The target was an NAD(P)H-dependent oxidoreductase from Enterobacterales.

Target sequence: MNKIIGLTGVMSTPSRTEGLVGHLTEAFVSQTGYEHSFINLKDFGESLPLAKTFTDLDQNARKRVDEIINADALIIGVPTWNAGYPGIFKHLFDLIPLDALVNKPVMLSATGGSDRHALMPEYQLRPLFTYLRTRVATTTLFATTNDFDGNQCSPEFENRMLRAVDELKALVH

Starting binder sequence: MSDHEPITESELSMLDFSVFYVQTMAPKLAAGELSDDQRAAVARHRRKARSLVRRLDNLPGPEVDLLRAEALAL

Modelled complex:
């Protein structure tokens, strides 16, 4: 069974970023029939922020890593904190070798308070996931409150979202 | 007594991850479902685990014993 994971790069819930990841994942699933699940960074438990190396991750955290590595595709969403993605999100990817996600289809998204940081997905998320050798959908998504209020997309953002979904579909086959 | 160099913390972490990765990918490898790049990554991690496993010979503990057994079974 093909599966997609929506990964939200925060420790807290609820959040608009979780809502965005959920919306993107549902759009992909409705067109593909993929099995899906969601992971928030809090789901890794306390061993994640405390870990110095992969060895320090407990069984629960390793289960989340296993799910990410086994997924057939990932939808990534992060909030914009201090003009970038949260440090704890980067920390997760520092604990695993760069080839663990080789060839993984990925869609990248972020939320922010204003358009000031609209290029953060391009300048920070894409270089990271390209370095990890994932297959990144060409269209990245940045959502202000005007673009996605937690429940509904603006028409312009919806069109961009559907383009990114089509691109991710092409990467899984 | 083993003549192998003692494992560093970094090498232990890499060994642990390599075993984890090979085990994680094993069902899809057996099913022929991995890309060429993913199969290459599995092969690299298997080789890395084999190259490091003997450095566990002098370390005590049930967690180390388990990791050594898992690495040898790859």

All structures and effects on binding were computed from a model's assessment of the interface, and none was measured.

## Variant 1

Four substitutions in the starting binder (F to Y at position 20, M to V at 25, K to M at 28, S to N at 35) were together predicted to be strongly deleterious. In the first helix, F20 had packed against target F54, R62, V65 and D66, while M25 only grazed the target. K28 had formed a salt bridge with target D72, which methionine cannot make, and loop residue S35 had hydrogen-bonded to target N103. The variant could not be placed reliably, and no single cause was identifiable.

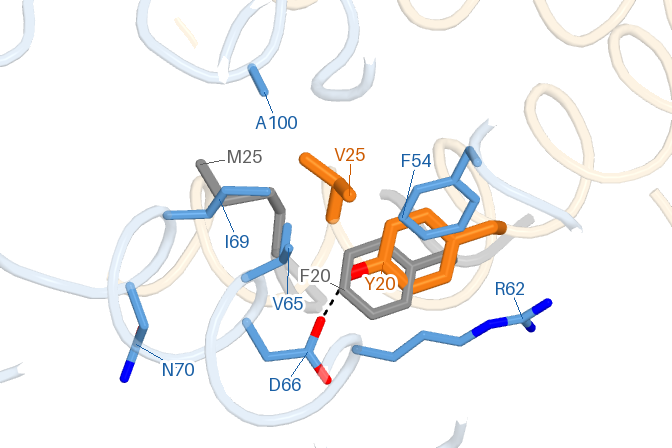
F to Y at 20 and M to V at 25 near target F54, R62, V65, D66 and I69, with old side chains gray, new ones orange and target residues blue. Only one of the repeated predictions is pictured each time, with dashes for its possible hydrogen bonds; the text follows the consensus of the predictions, so the two can differ.

## Variant 2

A to H at position 41, in the second helix, was predicted to be deleterious. Binder A41 had rested against target D99. An imidazole ring may be too bulky there, although the variant's pose was too uncertain to show this.

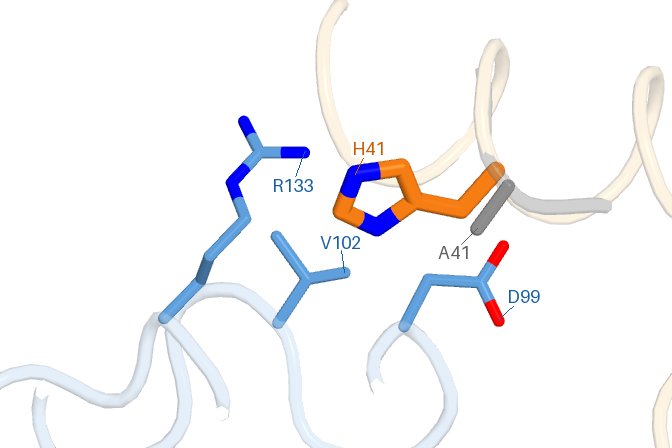
A to H at 41, overlaid on the parent's pose, near target D99, V102 and R133.

## Variant 3

For Y to I at position 21, the prediction was deleterious. Binder Y21 had packed against target I69 and A100. No dependable pose emerged, but isoleucine is also hydrophobic, so the reach or flat shape of the ring probably mattered.

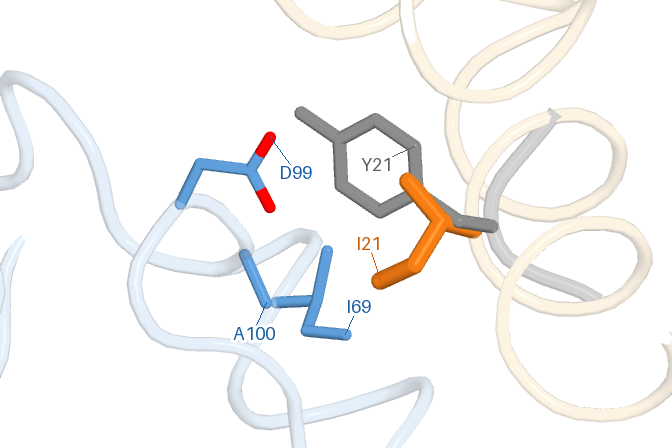
Y to I at 21, overlaid on the parent's pose, near target I69 and A100.

## Variant 4

Combining F to W at position 20, Y to E at 21, S to G at 35 and R to K at 44 was predicted to be highly deleterious. The binding mode was unresolved. Glutamate brought a charge to the position facing nonpolar target I69 and A100, tryptophan needed more room than F20, and glycine lacked the hydroxyl of S35. Lysine preserved the charge that had paired with target D99.

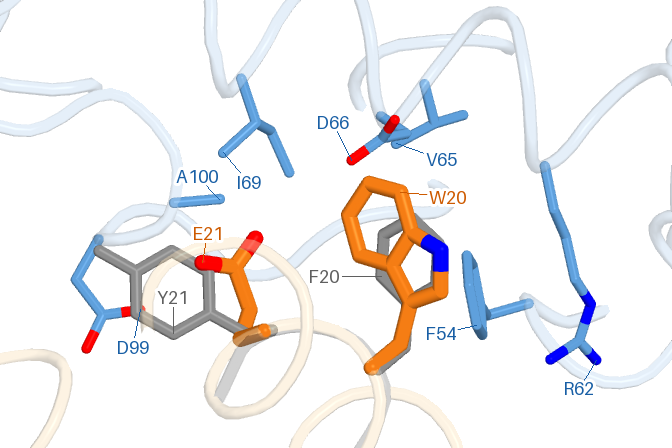
F to W at 20 and Y to E at 21, overlaid on the parent's pose, near target F54, V65, I69 and A100.

## Variant 5

D to E at position 16, F to L at 20, M to Y at 25 and K to D at 28 were jointly predicted to be strongly deleterious. Binder D16 had hydrogen-bonded to target T55 and paired with R62, an arrangement that a longer acid might disturb. Aspartate at 28 could repel target D72, and leucine at 20 removed an aromatic ring. Without a reliable pose, these explanations remained tentative.

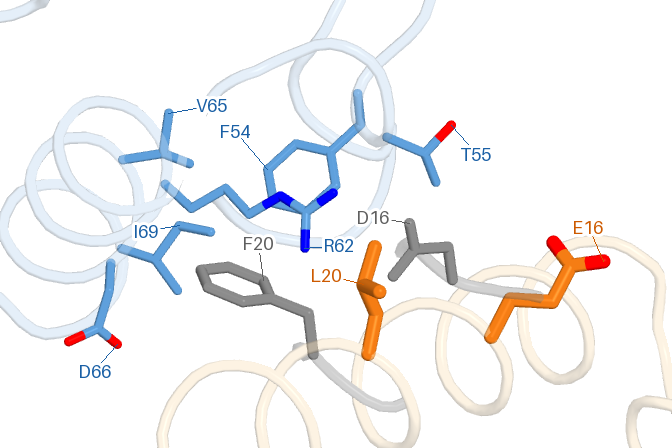
F to L at 20 and D to E at 16 near target F54, T55, R62 and V65.

## Variant 6

With F to A at position 20, A to T at 41, H to L at 45 and P to E at 60, the predicted effect was severely deleterious. Its placement was uncertain. Alanine probably left the space beside target F54 and V65 unfilled, and leucine could not reproduce the hydrogen bond from binder H45 to target D99. Binder P60, in a loop, had made no persistent contact.

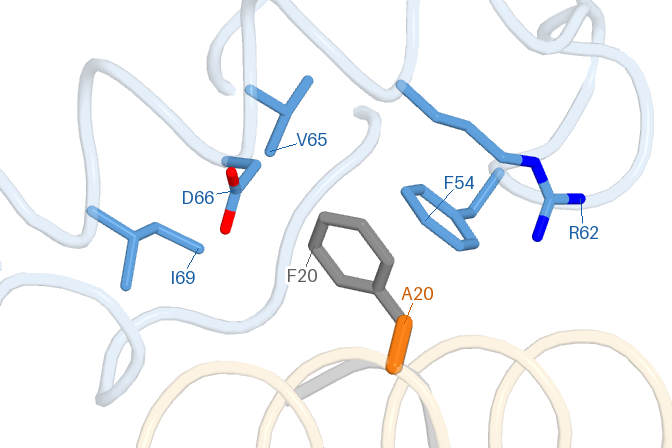
F to A at 20, overlaid on the parent's pose, near target F54, R62, V65 and D66.

## Variant 7

D to E at position 16, F to Q at 20, M to R at 25 and H to A at 45 were predicted to be strongly deleterious as a group. No clear binding mode was found. Polar glutamine seemed a poor match for target F54 and V65, and alanine removed the ring that had lain against target P97.

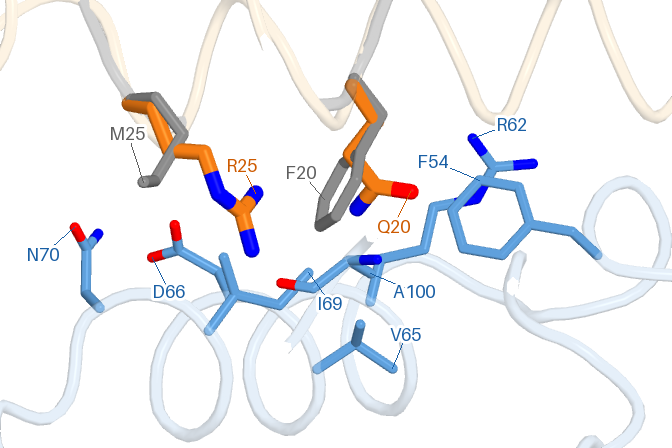
F to Q at 20 and M to R at 25, overlaid on the parent's pose, near target F54, V65, I69 and N70.

## Variant 8

For D to Y at position 16, F to P at 20, S to Q at 35 and Q to W at 38, the combined prediction was highly deleterious. The pose was ambiguous. Proline could distort the binder's first helix, tyrosine lacked the charge to pair with target R62, and tryptophan added bulk where Q38 had touched target V102. The starting design remained the parent.

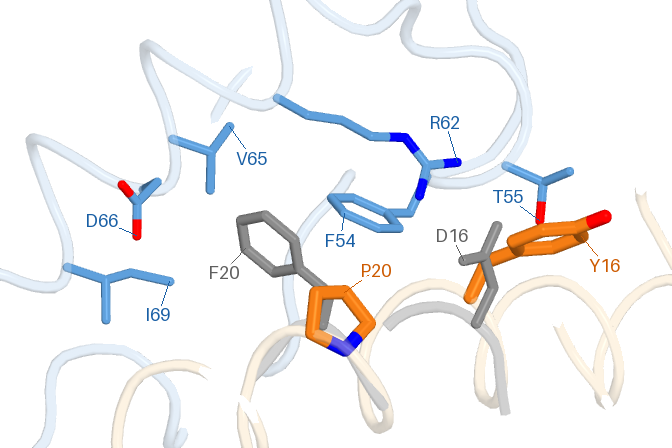
F to P at 20 and D to Y at 16, overlaid on the parent's pose, near target F54, T55 and R62.

## Variant 9

H to F at position 45 was predicted to be strongly beneficial. Binder H45 had packed against target P97 and hydrogen-bonded to D99, whereas F45 packed against both. The contact from binder A41 to target D99 and the hydrogen bond from binder T24 to target D66 also disappeared. A nonpolar ring against the proline apparently outweighed these losses. This variant became the parent.

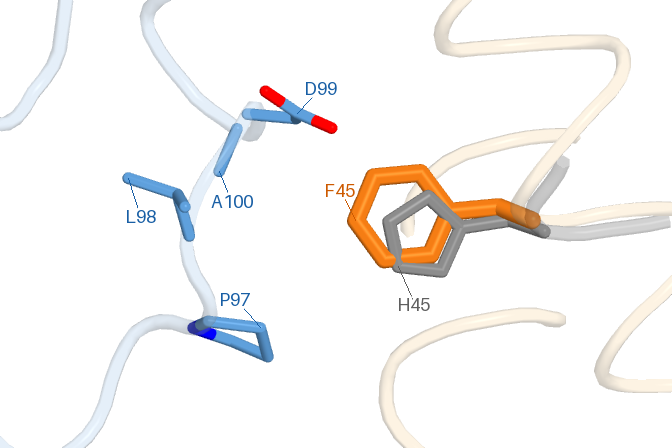
H to F at 45 near target P97, L98, D99 and A100.

## Variant 10

M to R at position 25 was predicted to be deleterious. Arginine retained methionine's packing against target I69 and added a salt bridge and a hydrogen bond to D66, the latter through the target's backbone. New contacts also appeared elsewhere, but binder F17 lost target I96, T24 lost I69, and K28 lost its bond to the N70 backbone. These losses may have outweighed the gains, and the parent was kept.

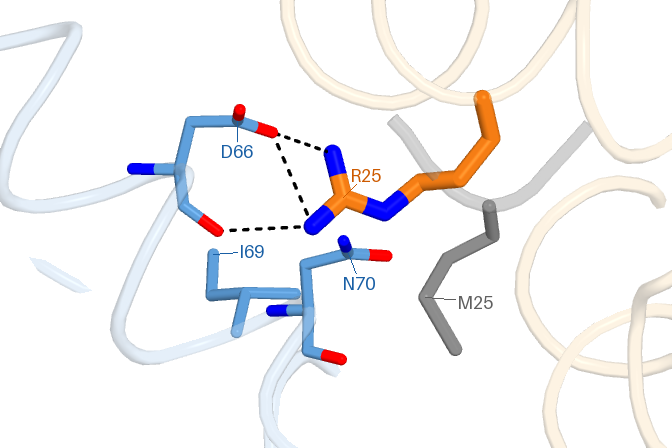
M to R at 25 near target D66, I69 and N70.

## Variant 11

The predicted effect of R to K at position 55 was neutral. Neither side chain, in the binder's second helix, made a lasting contact with the target. A salt bridge appeared between binder E9 and target K52 without evident benefit, and the substitution was not retained.

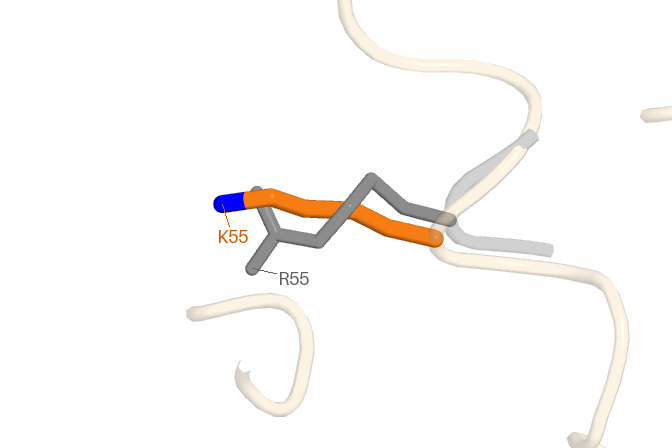
R to K at 55, with no target residue close enough to be drawn.

## Variant 12

L to I at position 12, T to V at 24, M to R at 25 and R to K at 44 were together predicted to be strongly beneficial. Binder I12, like L12, only brushed target T55. V24 kept the packing against target D66, lost that against I69, and hydrogen-bonded to N70 through its own backbone. R25 still packed against target I69 and now hydrogen-bonded to its backbone and to N70, despite the like charge of nearby K104.

Binder K44 preserved the salt bridge with target D99 without arginine's close approach to target R133, and binder E9 no longer lay near target D56. Reduced repulsion and the new hydrogen bonds may both have helped, but no substitution could be credited individually. R25 had engaged target D66 in variant 10, so its effect may depend on its neighbors. All four substitutions passed into the new parent.

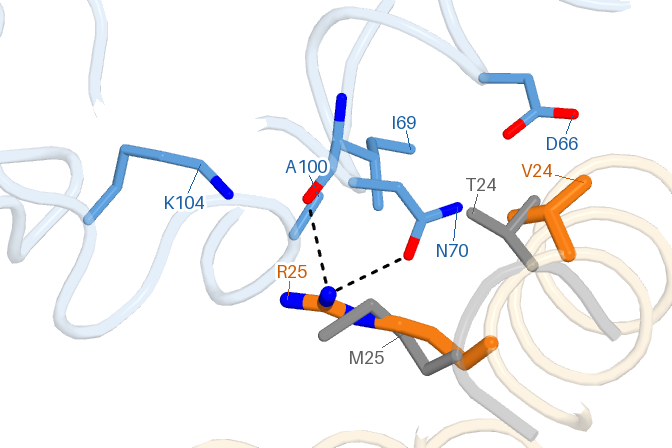
T to V at 24 and M to R at 25 near target D66, I69, N70 and K104.

## Variant 13

M to Q at position 14 was predicted to be neutral. Binder M14 had packed against target P97, whereas glutamine made no steady contact. Binder F17 lost target I96, and A41 regained D99. The methionine contact thus appeared dispensable, although the parent was left unchanged.

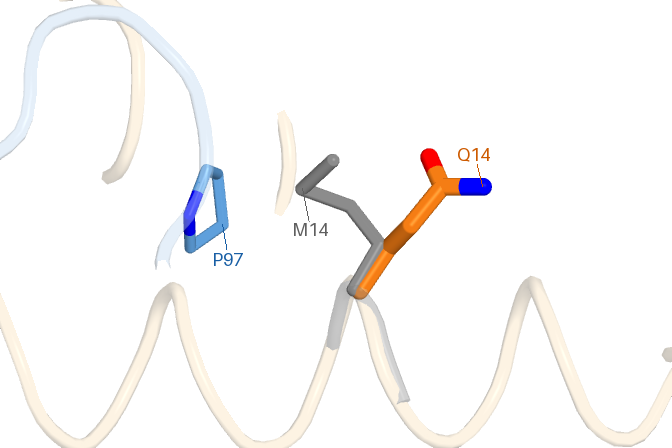
M to Q at 14 near target P97.

## Variant 14

Reverting F to H at position 45 was predicted to be deleterious. Histidine packed against target P97 and D99 and restored the hydrogen bond to D99, while binder A41 regained its contact. As in variant 9, the less polar ring was favored, perhaps because it costs less to remove from water. F45 was retained.

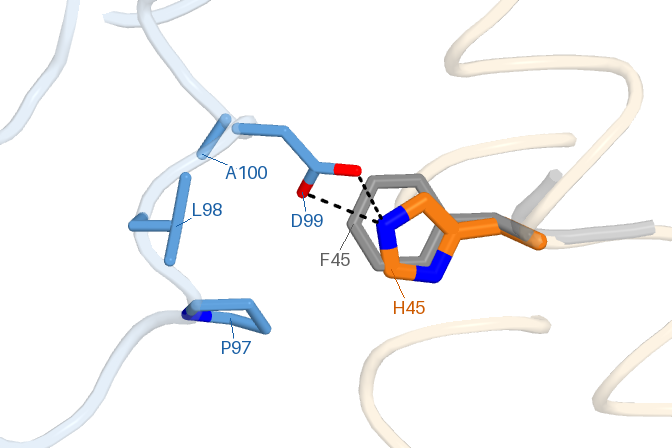
F to H at 45 near target P97, L98, D99 and A100.

## Variant 15

D to I at position 16, F to V at 17, R to L at 25 and K to R at 44 were collectively predicted to be severely deleterious. The variant had no reliable pose. Valine was probably too small to replace binder F17, which had spanned target F54, I69, I96, P97 and A100. I16 and L25 could not supply the earlier polar side-chain contacts, and R44 might again have approached target R133.

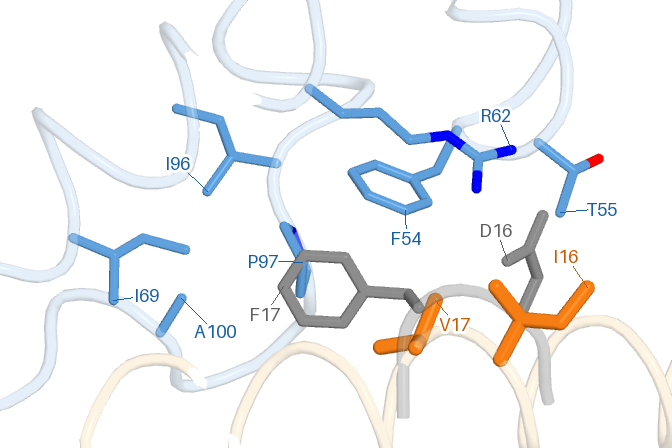
F to V at 17 and D to I at 16 near target F54, T55, R62, I69, I96 and P97.

## Final design and target preferences

Variant 12 was the best design, with a confidently modelled interface and predicted binding far better than that of the start. It carried I12, V24, R25, K44 and F45.

Final binder sequence: MSDHEPITESEISMLDFSVFYVQVRAPKLAAGELSDDQRAAVAKFRRKARSLVRRLDNLPGPEVDLLRAEALAL

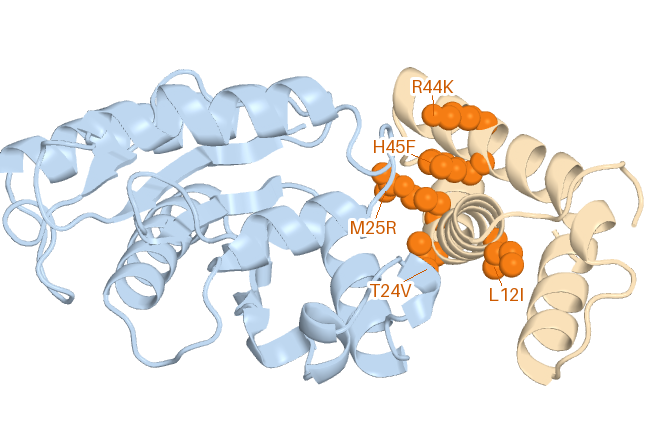
The final complex, with the target pale blue, the binder pale orange and side chains that differ from the start as orange spheres.

The predictions favored aromatic binder residues F17, F20 and Y21 over the largely nonpolar surface of target F54, V65, I69, I96, P97 and A100, with F45 against P97. Single substitutions supported tyrosine over isoleucine at 21 and phenylalanine over histidine at 45. Every variant that replaced F17 or F20 was predicted to be much worse, but each also carried other substitutions.

Around this core, the favored design matched the target's charges: binder D16 with R62, K28 with D72, D37 with R133 and K44 with D99. Binder S13, S35 and Q38 supplied hydrogen bonds, while R25 was favored only alongside I12, V24 and K44. Positions 14 and 55 tolerated the substitutions tried. The predictions argued against shrinking the core aromatics, placing bulky histidine at 41, or adding polar contacts at the expense of nonpolar packing.